User: The target is an EthD domain-containing protein from Nocardioidaceae.

Target sequence: MKVGILGSCVSRDAFGLHEDALGKPAAYFARSALASVMSPTPFTGVDLSAISSPFQRSVVAMDLEKAFVPWLETADVDLLVVDCIEERFALVVAPDGGTATRSSEFVSAGADISHCELVRPNTPDALARWTAAWARFVAAVDAAGIRERVRINRVRWATEFDGPGAEFPAFYNPQRIRRSNEFLESVHARMEQDLEPEQFWRYDDAELLAASQHQWGPAPFHYTPAFYRRFVQHVTGGPAGGPRP

Starting nanobody, numbered sequentially along the chain: QVQLVESGGGLVQPGGSLRLSCAASGFTFSQFDMNWVRQPPGKGLEWVSGISQKGDDTTYADSVEGRFTIIRDNDKKMVYLQMTSLKTEDTAVYYCAKDNGDDPGSGGLIGGGLSEGQGTQVTVSS

Computed backbone of the complex, before any changes:
């Protein structure tokens, strides 16, 4: 099974946890908001050598260089899994229209963005930009002949843990969680206008609890083992949910 | 280096008012959201309030909404927390925190995603 991922750890971590069932993803585009991914204009002027991790450098480079669309044009995948967790990042928009995702990895490069506009996540402007980018995404997967292979990993930020004794870091305050979930509902509703119900991977409420014991620590999108097992079932699932040979 | 210096704490009676100040340096202040977080005696950290980089969007914890006001001045690189109708449960060390705009790293007293100052003590006692 060849699986490309446009998303986050939410869609990627199951491959590491269940390697025997899933193998490795064929491609992984992360730390990238859709409006940046689908922007035609590269973002320049970032010294990538300031990013010490080769993985982090690669992730930022792919976002800045707009690597997703060229990859998609010749993609050889059975599924393209998309999640919207990276929409939590702001966009950086240069005067020439160059667009980047303001991930922690991007910020660590130390680029001077004083001349750029920040587009805040979870705002009407972010939603408008996402919506335009979504239309371009649909056109691109149609042109590549893989629209029917798109799967939406339809998650939300958890508001509760699976057990006592854990708390979210102060960064994940209640207002941030609520606004993020409102944004996710908006973008998922828009996607439902262009995709079939069978293309959405859904979860029970118990599967979307935050894990009190998680390898990456407590966060609203660090779920319990039950979530990752359900993800495996979605990838390997029955004839209605499976890719076509 | 990011530096955040809180001031304006003190002892106040219930029902009283205080204004906390935070002086920021070492980063482009106007490009980051700012927050107040507090630590009550013997308890964990509690988020109090946040303000957007332009100052046009403010958020508050339910326990302080209607009583506290967050304000920023980008020209002076200052954040303020105007506190009114203070209660004994507002007793805490208050921290000004820079929102790093991403997932938490493993830094600081507050944990990842925020970078905080040294704090200022607020004590509400009759």
């Amino acid at each position: 099974m060849k699986v490309g991922i446009l998303g986050s750890c939410v869609s990627r971590d199951a491959f590491g946890l269940h390697e025997d069932a899933l193998g490795k993803p064929a491609a992984y585009f992360a730390r990238s908001a859709l409006a940046s991914v689908m922007s035609p204009t590269p973002f320049t002027g970032v010294d990538l050598s300031a990013i010490s991790s080769p993985f982090q450098r690669s992730v930022v480079a792919m976002d800045l260089e707009k690597a997703f669309v060229p990859w998609l044009e010749t993609a050889d995948v059975d599924l393209l899994v998309v999640d919207c967790i990276e929409e939590r990042f702001a966009l950086v928009v240069a005067p020439d229209g160059g667009t980047a995702t303001r991930s922690s990895e991007f910020v660590s490069a130390g680029a001077d963005i004083s001349h750029c506009e920040l587009v805040r996540p979870n705002t009407p402007d972010a939603l408008a930009r996402w919506t335009a980018a979504w239309a371009r995404f649909v056109a691109a997967v149609d042109a590549a002949g893989i629209r029917e292979r798109v799967r939406i990993n339809r998650v939300r930020w958890a508001t509760e843990f699976d057990g006592p004794g854990a708390e979210f870091p102060a960064f994940y305050n209640p207002q941030r969680i609520r606004r993020s979930n409102e944004f996710l509902e908006s973008v998922h509703a828009r996607m439902e206008q262009d995709l079939e119900p069978e293309q959405f991977w859904r979860y029970d409420d118990a599967e979307l609890l935050a894990a009190s014991q998680h390898q990456w620590g407590p966060a609203p999108f660090h779920y319990t083992p039950a979530f990752y097992r359900r993800f495996v079932q979605h990838v390997t699932g029955g004839p209605a949910g499976g890719p076509r040979p | 280096q990011v530096q955040l210096v809180e001031s304006g704490g003190g002892l106040v009676q219930p029902g009283g008012s205080l204004r906390l100040s935070c002086a920021a340096s070492g980063f482009t202040f106007s490009q980051f959201d700012m927050n107040w977080v507090r630590q009550p005696p013997g308890k964990g950290l509690e988020w109090v309030s946040g303000i957007s980089q332009k100052g046009d969007d403010t958020t508050y914890a339910d326990s302080v909404e209607g009583r506290f006001t967050i304000i920023r001045d980008n020209d002076k690189k200052m954040v303020y927390l105007q506190m009114t109708s203070l209660k004994t449960e507002d007793t805490a060390v208050y921290y000004c925190a820079k929102d790093n705009g991403d997932d938490p790293g493993s830094g600081g007293l507050i944990g990842g995603g925020l970078s905080e100052g040294q704090g200022t003590q607020v004590t509400v006692s009759s």

Reply: All structures and binding changes here are computed predictions, not laboratory measurements.

User: Is Gly112→Asn in the binder a gain-of-affinity edit?

Reply: Yes, predicted affinity improves. Gly112 only grazes target Phe171, and the asparagine makes no consistent target contact, so the contacts do not explain the gain. Asn112 joins the parent sequence, the best design so far, on which the next step builds.

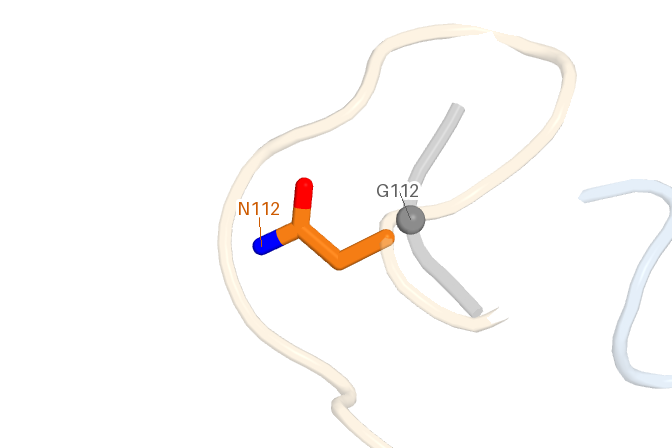
Gly112→Asn, with the old residue gray and the new one orange; target residues, blue in close-ups, are too distant to appear here. Each close-up shows one of several predicted models, with close polar atoms joined by dashes; a bond that most other predictions lack is treated as absent in the text.

User: Would you expect Gln31→Glu + Gly101→Phe to loosen this binder's hold on the target?

Reply: Yes, the modelled hold loosens. Gln31 rests against target Ile113 and hydrogen-bonds through its backbone to target Arg102, whereas the Glu31 backbone bonds to target Arg120. Gly101 just brushes target Phe171, while the bulky Phe101 lies against target Ala90, Leu118, Arg120 and Pro121. The binder sits differently, and neither edit can be blamed alone. Both are dropped.

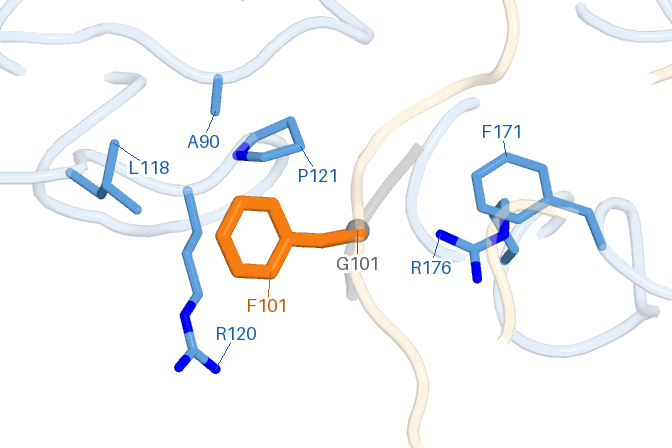
Gly101→Phe, with the old binder overlaid on the new pose, near target Ala90, Leu118, Arg120, Pro121 and Phe171.

User: Consider Asp57→Glu. Does it raise, lower, or preserve binding?

Reply: It lowers predicted binding sharply. Asp57 forms salt bridges with target Arg120 and Arg179, but the glutamate variant cannot be placed reliably on the target. Since the charge is unchanged, the extra length may be a poorer fit between these arginines. Asp57 stays.

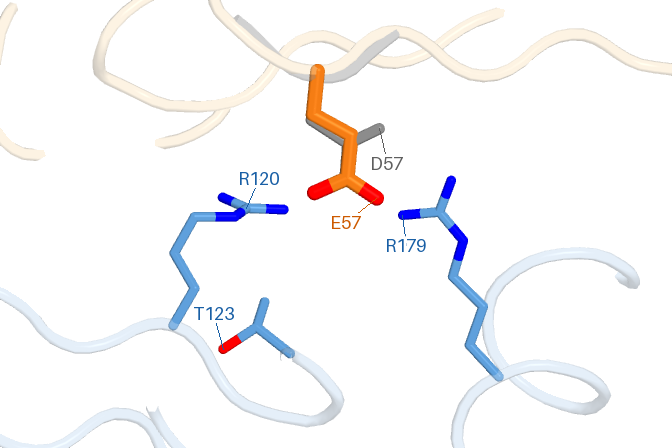
Asp57→Glu, overlaid on the parent's pose, with target Arg120, Thr123 and Arg179.

User: Does the Gln31→Arg variant lose affinity for the target?

Reply: Yes, it is predicted to lose a great deal. No dependable binding arrangement emerges, so the new contacts are unknown. Gln31 lies by target Ile113 and Arg102, and a positive charge there might be repelled by that arginine. The parent sequence keeps Gln31.

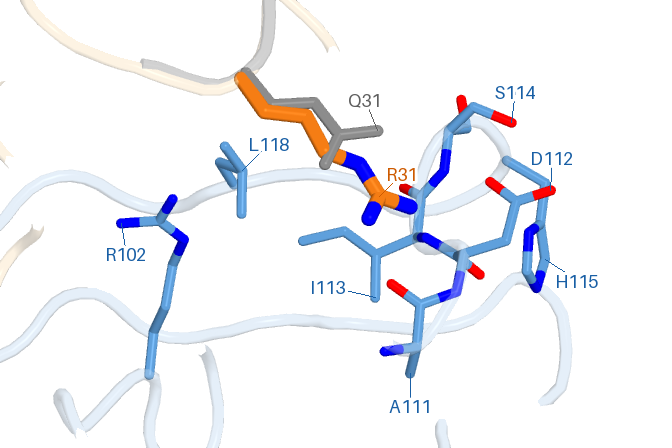
Gln31→Arg, overlaid on the parent's pose, near target Arg102, Ile113, Ser114 and Leu118.

User: Does Phe32→Arg + Leu109→Val bring a gain in affinity?

Reply: No, computed affinity falls steeply. In the parent, Phe32 lies against target Arg102 and Val107, and Leu109 shares a backbone-to-backbone hydrogen bond with target Ala170. The variant's placement is uncertain. Replacing an aromatic ring with a positive charge beside an arginine could be costly, as could valine's branching near the backbone, but this step cannot separate the two. Neither is kept.

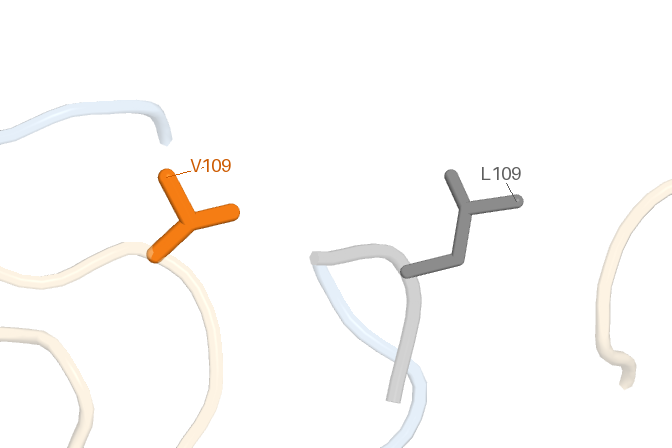
Leu109→Val, overlaid on the parent's pose, with no target residue near enough to draw.

User: Would you expect Ile110→Asp to loosen the hold?

Reply: Yes, it loosens in the prediction. Ile110 makes backbone-to-backbone hydrogen bonds with target Ala170 and Phe171, while Asp110 merely skims target Ser104. The binder shifts, and its Asp102 leaves target Arg88, Phe171 and Tyr172 for a salt bridge with target Arg31 and hydrogen bonds to target Ser104. A charge in place of a hydrophobic side chain may reposition the loop. Ile110 remains.

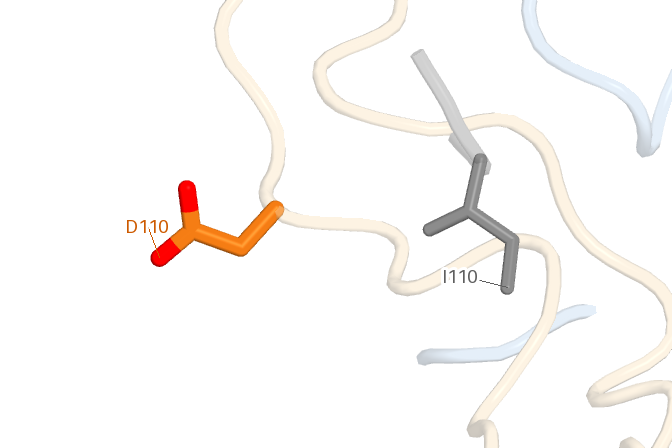
Ile110→Asp, with the old binder overlaid on the new pose and no target residue within drawing range.

User: Consider Asp57→Phe. Does binding rise, fall, or hold steady?

Reply: Modelled binding falls a long way. A neutral ring cannot replace the salt bridges to target Arg120 and Arg179, and the variant has no trustworthy placement. Together with the glutamate result, this suggests that the site favors both negative charge and a short side chain. The parent sequence is unchanged.

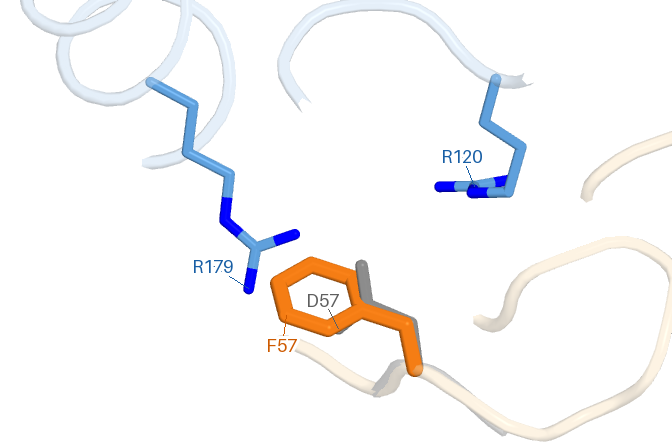
Asp57→Phe, overlaid on the parent's pose, with target Arg120 and Arg179.

User: Does the Asp99→Met variant lose affinity?

Reply: Yes, the predicted loss is large. Asp99 forms a salt bridge with target Arg176, which uncharged methionine cannot do. Losing that pairing may be why the variant has no well-defined position on the target. Asp99 is retained.

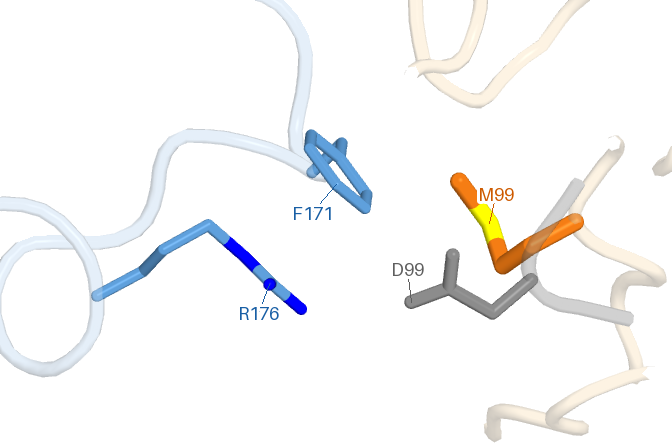
Asp99→Met, with target Phe171 and Arg176.

User: Is Asp103→Met + Leu109→Pro a gain-of-affinity pair?

Reply: Yes, predicted affinity improves greatly. Met103 rests on target Ser104 as the aspartate does, and Pro109 keeps the backbone hydrogen bond with target Ala170. Elsewhere, binder Val37 gains contact with target Ala170, and binder Phe32 loses contact with target Val107.

These modest changes hardly explain so large a gain. Proline may stiffen the loop, and methionine may remove an unhelpful charge, but neither edit is isolated in this step. Both enter the parent sequence.

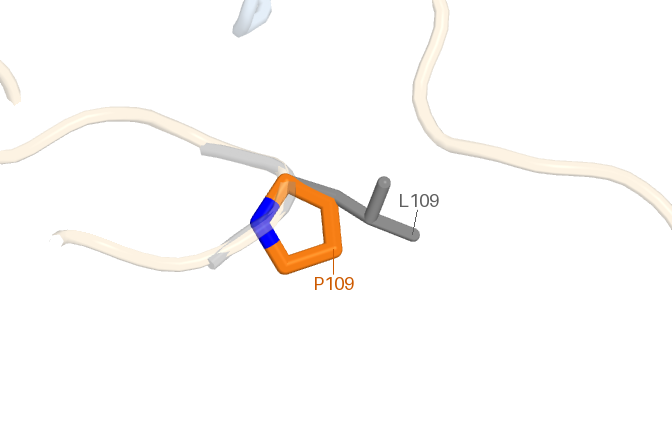
Leu109→Pro, with no target residue close enough to show.

User: Would you expect Asp57→Glu + Pro109→Leu to loosen the hold?

Reply: Yes, the computed hold loosens. Glu57 still pairs with target Arg120 and Arg179, but Leu109 lacks proline's backbone bond to target Ala170 and only grazes target Gln56. As the binder shifts, its Val37, Tyr60 and Asp102 lose contacts with target Ala170, Gln175 and Arg88, respectively, although new hydrogen bonds form to target Ile113 and Ser104. Either edit could contribute, and neither is carried forward.

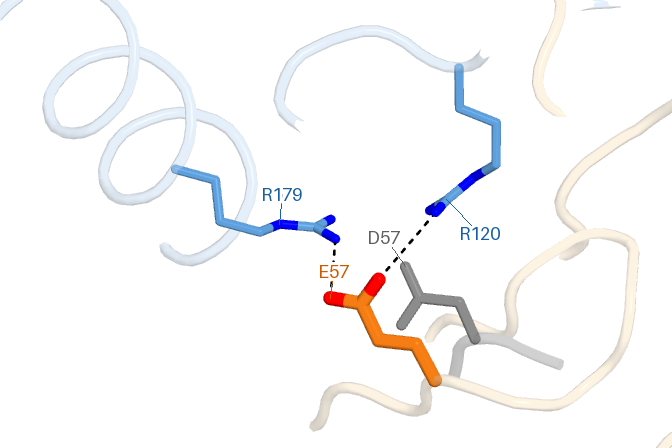
Asp57→Glu, with target Arg120 and Arg179.

User: Consider Asp102→Gly. Does it raise, lower, or preserve binding?

Reply: It lowers predicted binding severely. Asp102 nestles among target Arg88, Phe89, Phe171 and Tyr172, forming a salt bridge with the arginine and a hydrogen bond with the tyrosine. Glycine offers only a backbone hydrogen bond to target Ser104. New backbone bonds from binder Gln31 and Met103 apparently cannot make up for the missing side chain. Asp102 stays.

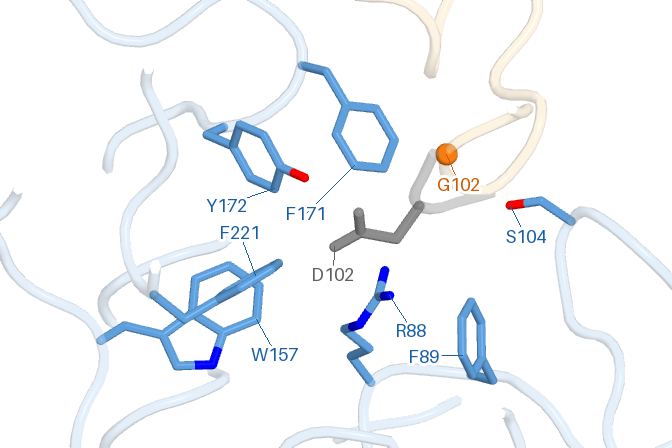
Asp102→Gly, near target Arg88, Phe89, Ser104, Phe171 and Tyr172.

User: Does the Gly101→Ser variant lose affinity?

Reply: Yes, modelled affinity drops steeply. Where glycine just brushes target Phe171, serine hydrogen-bonds to the backbone of target Arg102 and touches target Ser104. Binder Gln53 also moves its packing from target Arg120 to Leu118. The added contacts do not explain the loss, though the loop may need a backbone shape that glycine adopts most easily. The parent sequence keeps Gly101.

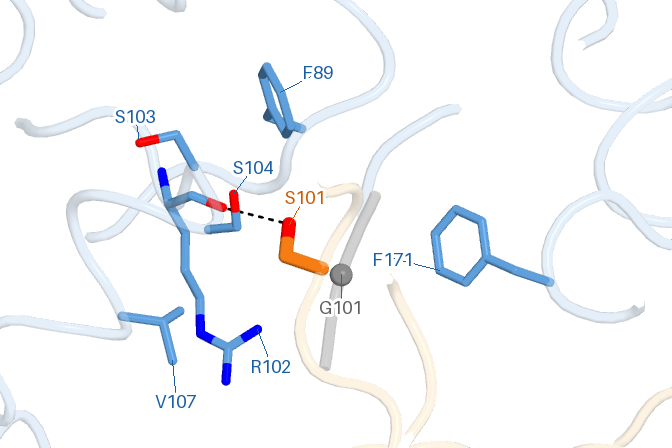
Gly101→Ser, near target Arg102, Ser104 and Phe171.

User: Is Asp99→Trp a gain-of-affinity edit?

Reply: No, it greatly reduces predicted affinity. Tryptophan cannot form the salt bridge to target Arg176, and the variant cannot be positioned with any certainty. Flexible methionine and aromatic tryptophan both fare badly, which points to a need for aspartate's charge, its small size, or both. The edit is dropped.

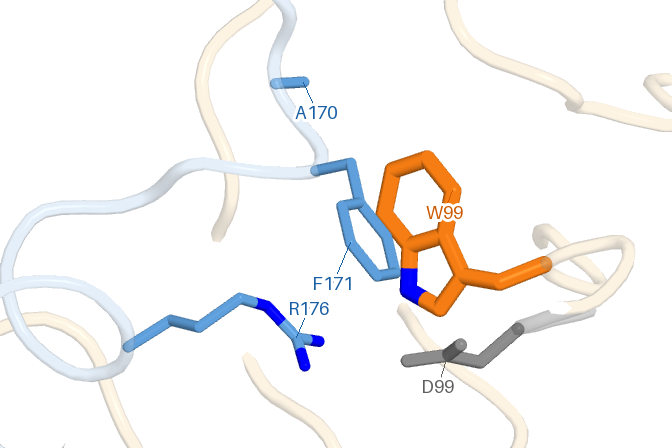
Asp99→Trp, with target Ala170, Phe171 and Arg176.

User: Would you expect Pro104→Gly to loosen the hold?

Reply: No, the predicted hold tightens. Pro104 leans on target Phe221, whereas Gly104 makes a backbone hydrogen bond to target Arg88, perhaps because the freer backbone can turn toward it. Binder Gln31 also gains contact with target Ser114 and hydrogen bonds to the backbone of target Ile113 and Cys116. Gly104 joins the parent sequence.

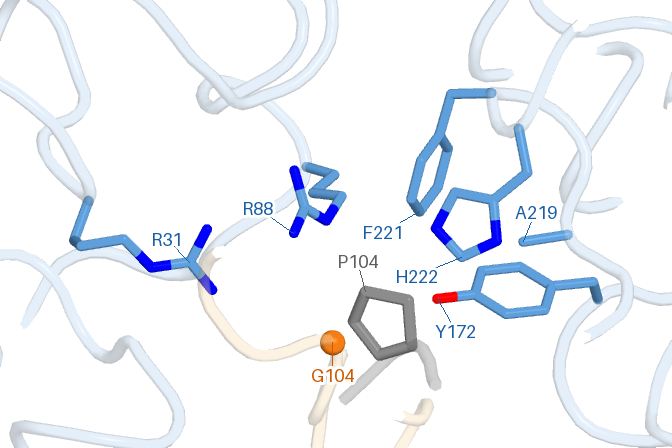
Pro104→Gly, near target Arg31, Arg88, Tyr172 and Phe221.

User: Which design is best overall?

Reply: The one carrying Asp103→Met + Pro104→Gly + Leu109→Pro + Gly112→Asn. It is predicted to bind far better than the start, and its interface is modelled with confidence.

Its sequence: QVQLVESGGGLVQPGGSLRLSCAASGFTFSQFDMNWVRQPPGKGLEWVSGISQKGDDTTYADSVEGRFTIIRDNDKKMVYLQMTSLKTEDTAVYYCAKDNGDMGGSGGPIGNGLSEGQGTQVTVSS

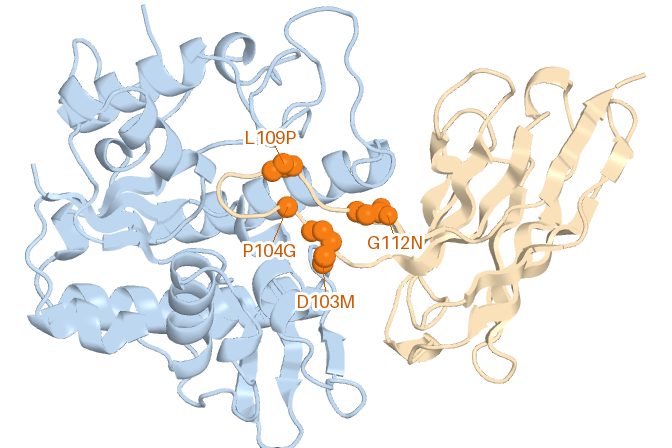
The whole final complex, with the target pale blue, the binder pale orange and side chains that differ from the start as orange spheres.

User: What does this target want from a binder?

Reply: The predictions favor short acidic side chains facing its arginines: binder Asp57 with target Arg120 and Arg179, binder Asp99 with target Arg176, and binder Asp102 with target Arg88 and the neighboring aromatic rings. Binder Asp33 also pairs with target Arg120, though no step tests it.

In the binder's long loop, they favor glycine at 101 and 104, Met103 and Pro109 as a pair, and Asn112. Hydrophobic residues cover the target's rings in the final model: binder Pro109 meets target Trp216, binder Ile110 meets target Phe221 and His222, and the untested binder Leu114 meets target Phe171. At binder position 31, they favor neutral glutamine, which can hydrogen-bond to the target's backbone.

They argue against removing the charge at binder positions 57, 99 or 102, lengthening Asp57, giving Gly101 a side chain, or making position 110 acidic. Arginine is also disfavored at binder position 31, and possibly at 32, close to target Arg102.